A minibinder against D-aminoacyl-tRNA deacylase

The binder covered a surface of D-aminoacyl-tRNA deacylase made up of an exposed β-strand edge, a hydrophobic patch beside it, part of a neighbouring helix and the C-terminal tail. All structures were computed, as was every verdict on whether binding rose, fell or held; nothing was measured.

Target sequence: MRAVVQKVKKSSVKVDGKVVGQIGKGINALIGITEGDTLEDIEYLKNKILNLRIFEDEEGKLNKSLKDVNGELLVISQFTLYGDCRRGRRPSFIEALSGDKSEKIYNDFVDLCRKEVPNVQTGVFGAHMDVDIQNDGPVTLLIDSKKVF

Starting binder sequence: GRKYTREERLENAIEFAKFLALEMLKQQGAKTLTQEVIVDLDDDDDDEDLEHRRISASEDESPDQAKVERV

Predicted structure:
């Protein structure tokens, strides 16, 4: 299971021209799911994302987590996080999981986040989504529960 | 699955970051993109292990041609 984590001043997601999720100060998390992802992978990413010290303290140092600043979370499904470019200019998504199994893992991840973060917003799983990200920093983190990276 | 060394994990993350930079370029319609990326190399029971890189990409380049700098 992979995450691309971006610290934001604000972020939103549109489907068919309508905003379906919107946050202020917090994290935009792009989530990719692969075959063999389990509750262990879900819990790993949840704990990392919620506890990463990427927010500034009063001295301007990155010492605060999302929860310490009462930040919001926007969770977006992104199968391209398992893209493989090694064989050409076009990515291959062979390692990406799709369909009902992937949706269940995604929903389980969101549900676990909602137990600890008061405002968790989402897109629409499997839809074409227009994501607006106002990165604050910029701060972008790459996390892999399988330790490929 | 195979266990990767810290160095291999960093290399794999940098190649992934180059791919992401080009996808973000295409989505934004931009000619160039520069992004600071943090790689979480944490392993079980260790303190935080974070590596910082600056990725610079251009619309006319492949992921392999993106430039990487220490920050």

In the starting model, the binder's first strand paired with target Thr140 and Leu142. Its first helix set Phe16 against target Val4, Leu81, Leu142 and Phe149, while binder Arg9 and Asn12 hydrogen-bonded to the tail's backbone. Each round made replacements in the reference, meaning the best design up to that point.

Round 1. Basically, Ile38Arg with Asp40Asn pushed predicted binding far downward. Binder Ile38 had packed on target Leu141, Asp40 had formed a salt bridge with target Lys48, and both had made backbone hydrogen bonds to the target strand. The variant could not be placed reliably. A charge beside the leucine, loss of the salt bridge, or both may have been responsible.

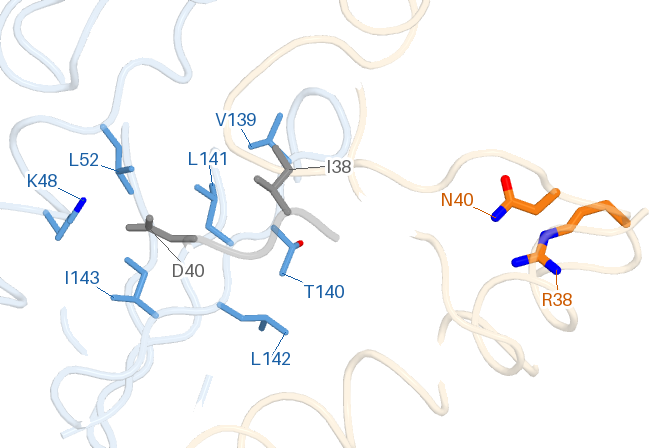
Ile38Arg and Asp40Asn overlaid on the reference pose near target Lys48, Leu141 and Leu142, with old side chains gray, new ones orange and target residues blue. Here and below, any dashes link polar atoms that lie close in one sampled model; some don't hold up in repeat predictions, and the text doesn't count them.

Round 2. With Phe19Ile and Leu20Ile applied, predicted binding was reduced. Binder Phe19 had rested on target Cys85 and Pro91, whereas isoleucine only grazed Gly83. Position 20 kept its contact with target Val4. New packing by binder Asn12 and Phe16 did not compensate, perhaps because the shorter side chain at 19 left its site underfilled.

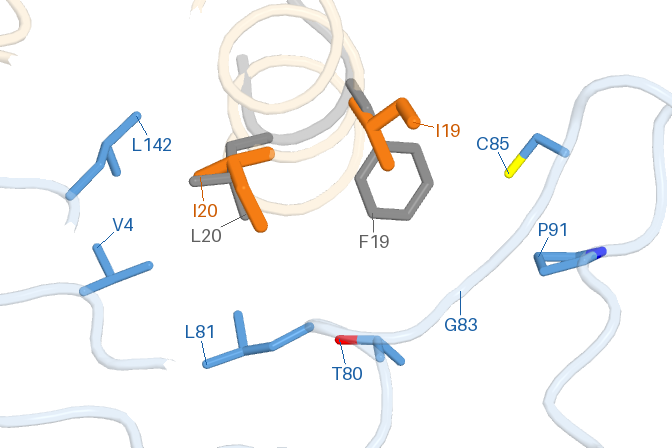
Phe19Ile and Leu20Ile with target Val4, Gly83, Cys85 and Pro91.

Round 3. Relative to the reference, Arg9Lys with Ala13Phe gave a much poorer predicted binder. Arg9 had hydrogen-bonded to the backbone of target Lys147 and Phe149, and binder Ala13 had sat against Phe149. No dependable pose emerged. Lysine cannot match arginine's spread of hydrogen-bond donors, and a ring at 13 may have crowded the tail.

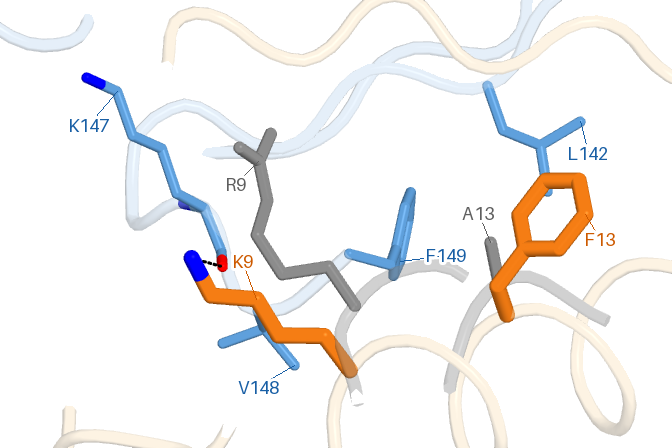
Arg9Lys and Ala13Phe beside target Leu142, Lys147 and Phe149.

Round 4. Val37Ile with Asp43Glu left predicted binding basically where it was. Binder Val37 had packed on target Leu142, while isoleucine only brushed Leu142 and Thr140. Glu43 gained a hydrogen bond from its backbone to target Lys147. These small shifts may have offset each other, and neither replacement was kept.

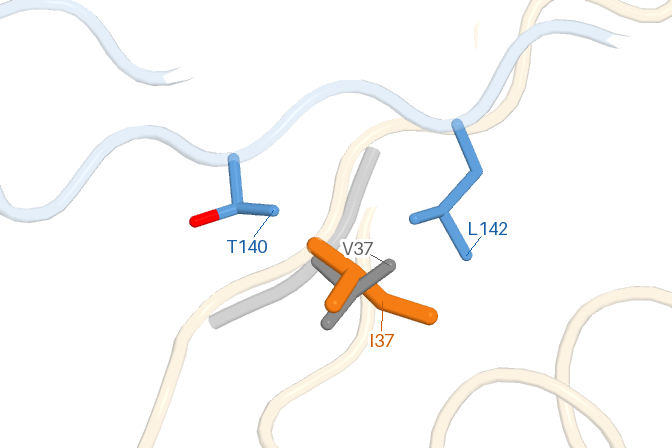
Val37Ile next to target Thr140 and Leu142.

Round 5. With Met24Arg and Gln65Glu applied, expected binding was sharply reduced. Binder Met24 had only skimmed target Gln6, and Gln65 had no lasting contact, yet the variant had no trustworthy placement. The old contacts did not explain this.

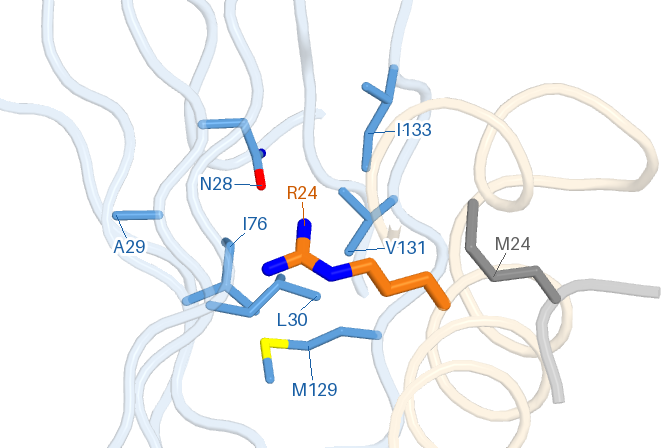
Met24Arg overlaid on the reference pose, with target Asn28, Leu30, Ile76 and Met129.

Round 6. Relative to the reference, Phe19Tyr with Glu48Asp gave a roughly equivalent predicted binder. Tyr19 kept the contact with target Cys85, exchanged Pro91 for Gly83 and hydrogen-bonded to the backbone of Thr80. Binder position 48 had no stable contact either way. The site seemed to accept another aromatic ring without rewarding the hydroxyl, and the reference stood.

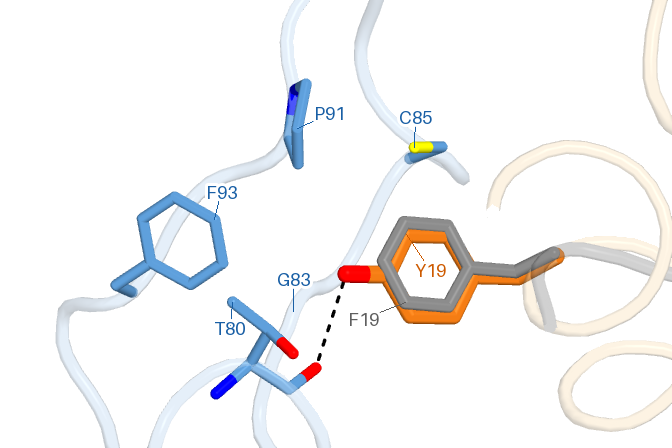
Phe19Tyr among target Thr80, Gly83, Cys85 and Pro91.

Round 7. Basically, Phe19Trp with Val39Ile moved predicted binding upward. Binder Trp19 packed on target Thr80, where phenylalanine had used Cys85 and Pro91. Position 39 touched target Leu142 only lightly before and after. The broader indole may have fitted better, although its effect was not isolated. Both replacements entered the reference.

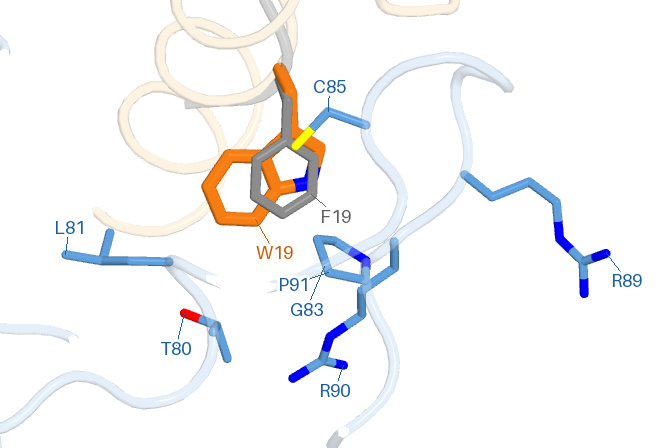
Phe19Trp with target Thr80, Leu81, Cys85 and Pro91.

Round 8. With Met24Asn and Asp42Ala applied, modelled binding was enhanced. Asn24 gave up methionine's faint contact with target Gln6, and the backbone hydrogen bond from binder position 42 switched from target Lys147 to Tyr44. Further along the binder loop, the backbones of Asp43 and Asp44 bonded to target Lys147 and Lys48 respectively, and Asp45 packed on Tyr44. Binder Gln35 lost its packing on target Thr140. Removing a charge may have let this acidic loop settle against the target. Both replacements were kept.

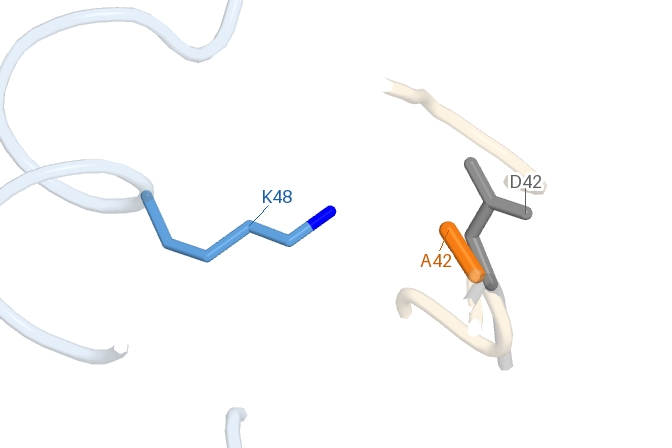
Asp42Ala near target Lys48.

Round 9. Relative to the reference, Glu36Gln with Ile38Lys made a far weaker predicted binder. Binder Glu36 had lain only loosely against target Pro138 and Thr140, whereas Ile38 had paired with the target strand and covered Leu141. The model found no convincing pose. Together with round 1, this suggested that a positive charge suited position 38 poorly, though neither round tested it alone.

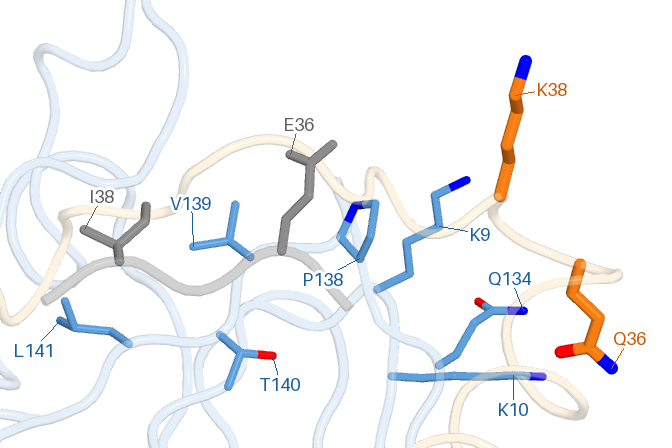
Glu36Gln and Ile38Lys overlaid on the reference pose, along target Pro138, Thr140 and Leu141.

Round 10. Ala17Asn with Asp47Asn drove predicted binding steeply downward. Binder Ala17 had just reached target Leu142, and the backbone of Asp47 had bonded to target Lys48. The variant's position was left uncertain. A larger, polar group at 17 may have fitted badly beside the leucine; asparagine at 47 could in principle have kept the backbone bond.

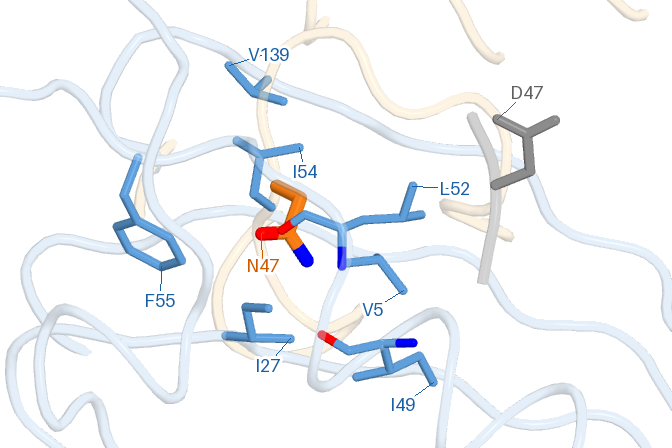
Asp47Asn overlaid on the reference pose, with target Ile49, Leu52, Ile54 and Phe55.

Round 11. With Asp43Asn and Ala57Val applied, binding was predicted to improve. Asn43 lost the backbone bond to target Lys147 and barely met it, while binder position 57 made no persistent contact before or after. Binder Asp40 gained a hydrogen bond to target Tyr44, and binder Glu48 lost one to the backbone of target Arg53. These contacts did not clearly account for the gain, though valine does favor strands such as the one holding position 57. The pair was carried forward.

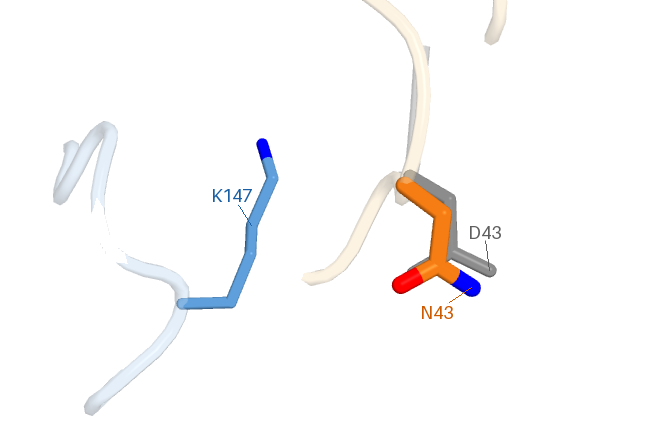
Asp43Asn beside target Lys147.

Round 12. Relative to the reference, Ala13Gly with Leu50Tyr produced a better predicted binder. Tyr50, on the binder's second strand, packed on target Leu141, which leucine had hardly reached. Gly13 gave up alanine's packing on target Phe149, and binder Asp40 and Ala42 lost their hydrogen bonds to target Tyr44. Fuller coverage of Leu141 plausibly outweighed these losses, but the replacements were not separated. Both were retained.

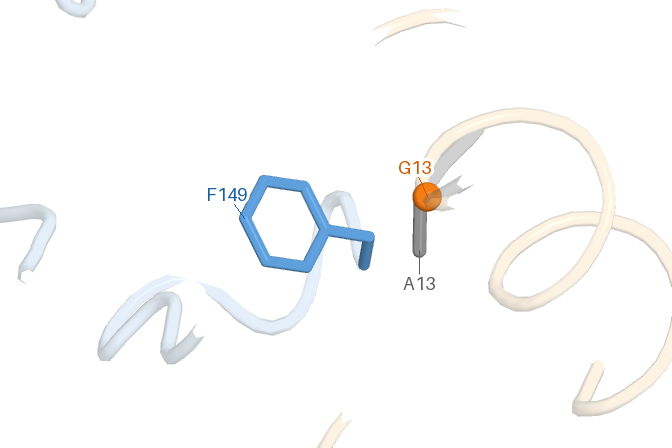
Ala13Gly facing target Phe149.

Round 13. Basically, Ala17Met with Asn43Leu sent predicted binding a long way down. Binder Ala17 had made only slight contact with target Leu142, as had Asn43 with target Tyr44 and Lys147. No reliable complex was obtained. Since a polar and now a nonpolar replacement at 17 had both accompanied large losses, lack of room was a possible cause, as was placing leucine in a polar loop.

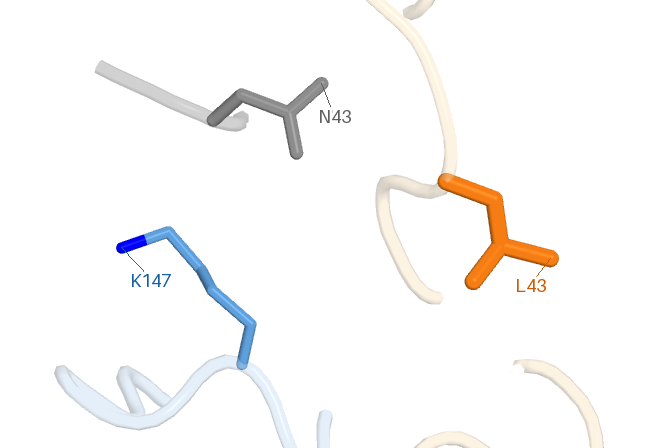
Asn43Leu overlaid on the reference pose near target Lys147.

Round 14. With Arg9His and Asp47Phe applied, expected binding was greatly reduced. The reference had used Arg9 to hold target Lys147 and Phe149, and the backbone of Asp47 to bond to Lys48. The variant could not be positioned with confidence. Histidine probably lacked arginine's reach, and phenylalanine may have disturbed the acidic loop.

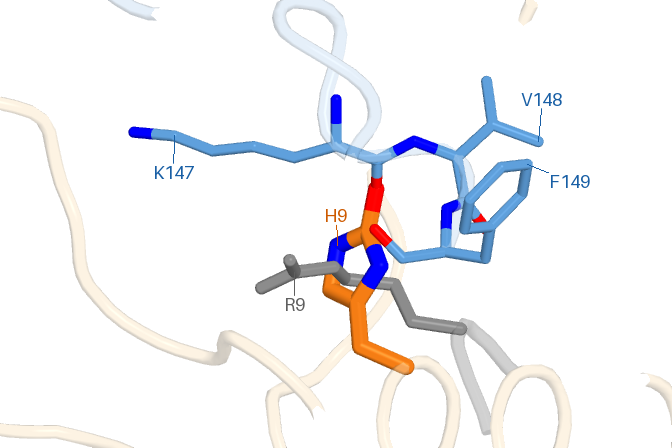
Arg9His with target Lys147, Val148 and Phe149.

Round 15. Relative to the reference, Asn12Thr with Leu20Val gave a much worse predicted binder. Thr12 packed on target Val148 and Phe149 but lacked asparagine's hydrogen bond to the Val148 backbone. Val20 still met target Val4. Binder Ile39 and Asp40 gained packing, but Asp44 and Asp45 lost their hold on target Tyr44, Asn47 and Lys48, and binder Arg9 lay close to the like charge of target Lys147. Both new residues were β-branched, which may also have strained the helix. The reference was unchanged.

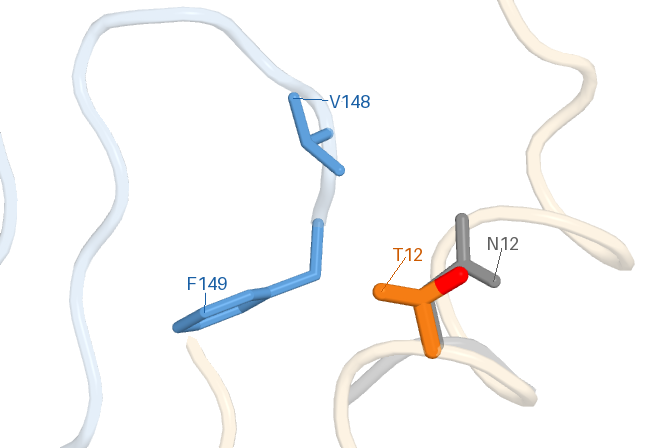
Asn12Thr against target Val148 and Phe149.

Round 16. Arg9Thr with Glu15Tyr pushed predicted binding far downward. Binder Glu15 had no regular contact with the target, whereas Arg9 had both packed on and hydrogen-bonded to the tail. No credible pose resulted. As with lysine and histidine, losing the guanidinium group was a likely cause, though a second replacement was present each time.

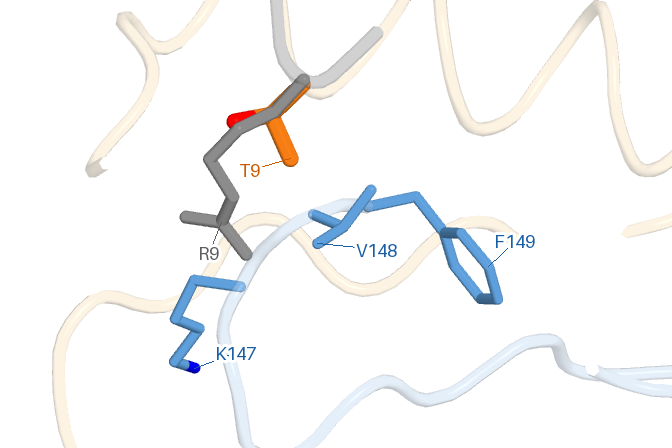
Arg9Thr beside target Lys147, Val148 and Phe149.

The best design was the one from round 12, with a confidently modelled interface and far better predicted binding than the start. It carried Ala13Gly, Phe19Trp, Met24Asn, Val39Ile, Asp42Ala, Asp43Asn, Leu50Tyr and Ala57Val.

Final binder sequence: GRKYTREERLENGIEFAKWLALENLKQQGAKTLTQEVIIDLANDDDDEDYEHRRISVSEDESPDQAKVERV

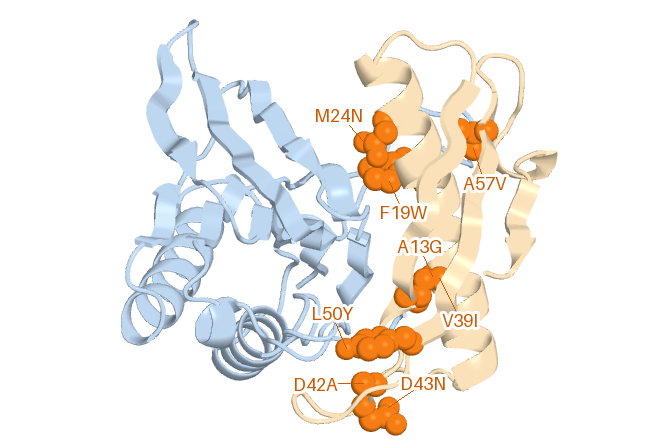
The whole final complex, with the target pale blue, the binder pale orange and side chains that differ from the start as orange spheres.

On the binder's helix, the predictions favored Arg9 and Asn12 for hydrogen bonds to the backbone of the target's tail, and Phe16 and Leu20 for the hydrophobic patch around target Val4. Position 19 suited an aromatic ring, with Trp19 finally packing on target Thr80, Leu81 and Cys85. Along the target's strand, they favored backbone pairing through binder positions 38 and 40, nonpolar Val37 on Leu142, and Ile38 and Tyr50 on Leu141. Binder Asp40 supplied the countercharge to target Lys48, while the loop bearing Asp44, Asp45 and Asp47 lay against the same target helix.

The predictions argued against replacing binder Arg9, putting a positive charge at 38, enlarging 17, adding bulk at 13 or using β-branched residues at 12, 19 and 20. Because replacements always came in pairs, each of these preferences remained an inference.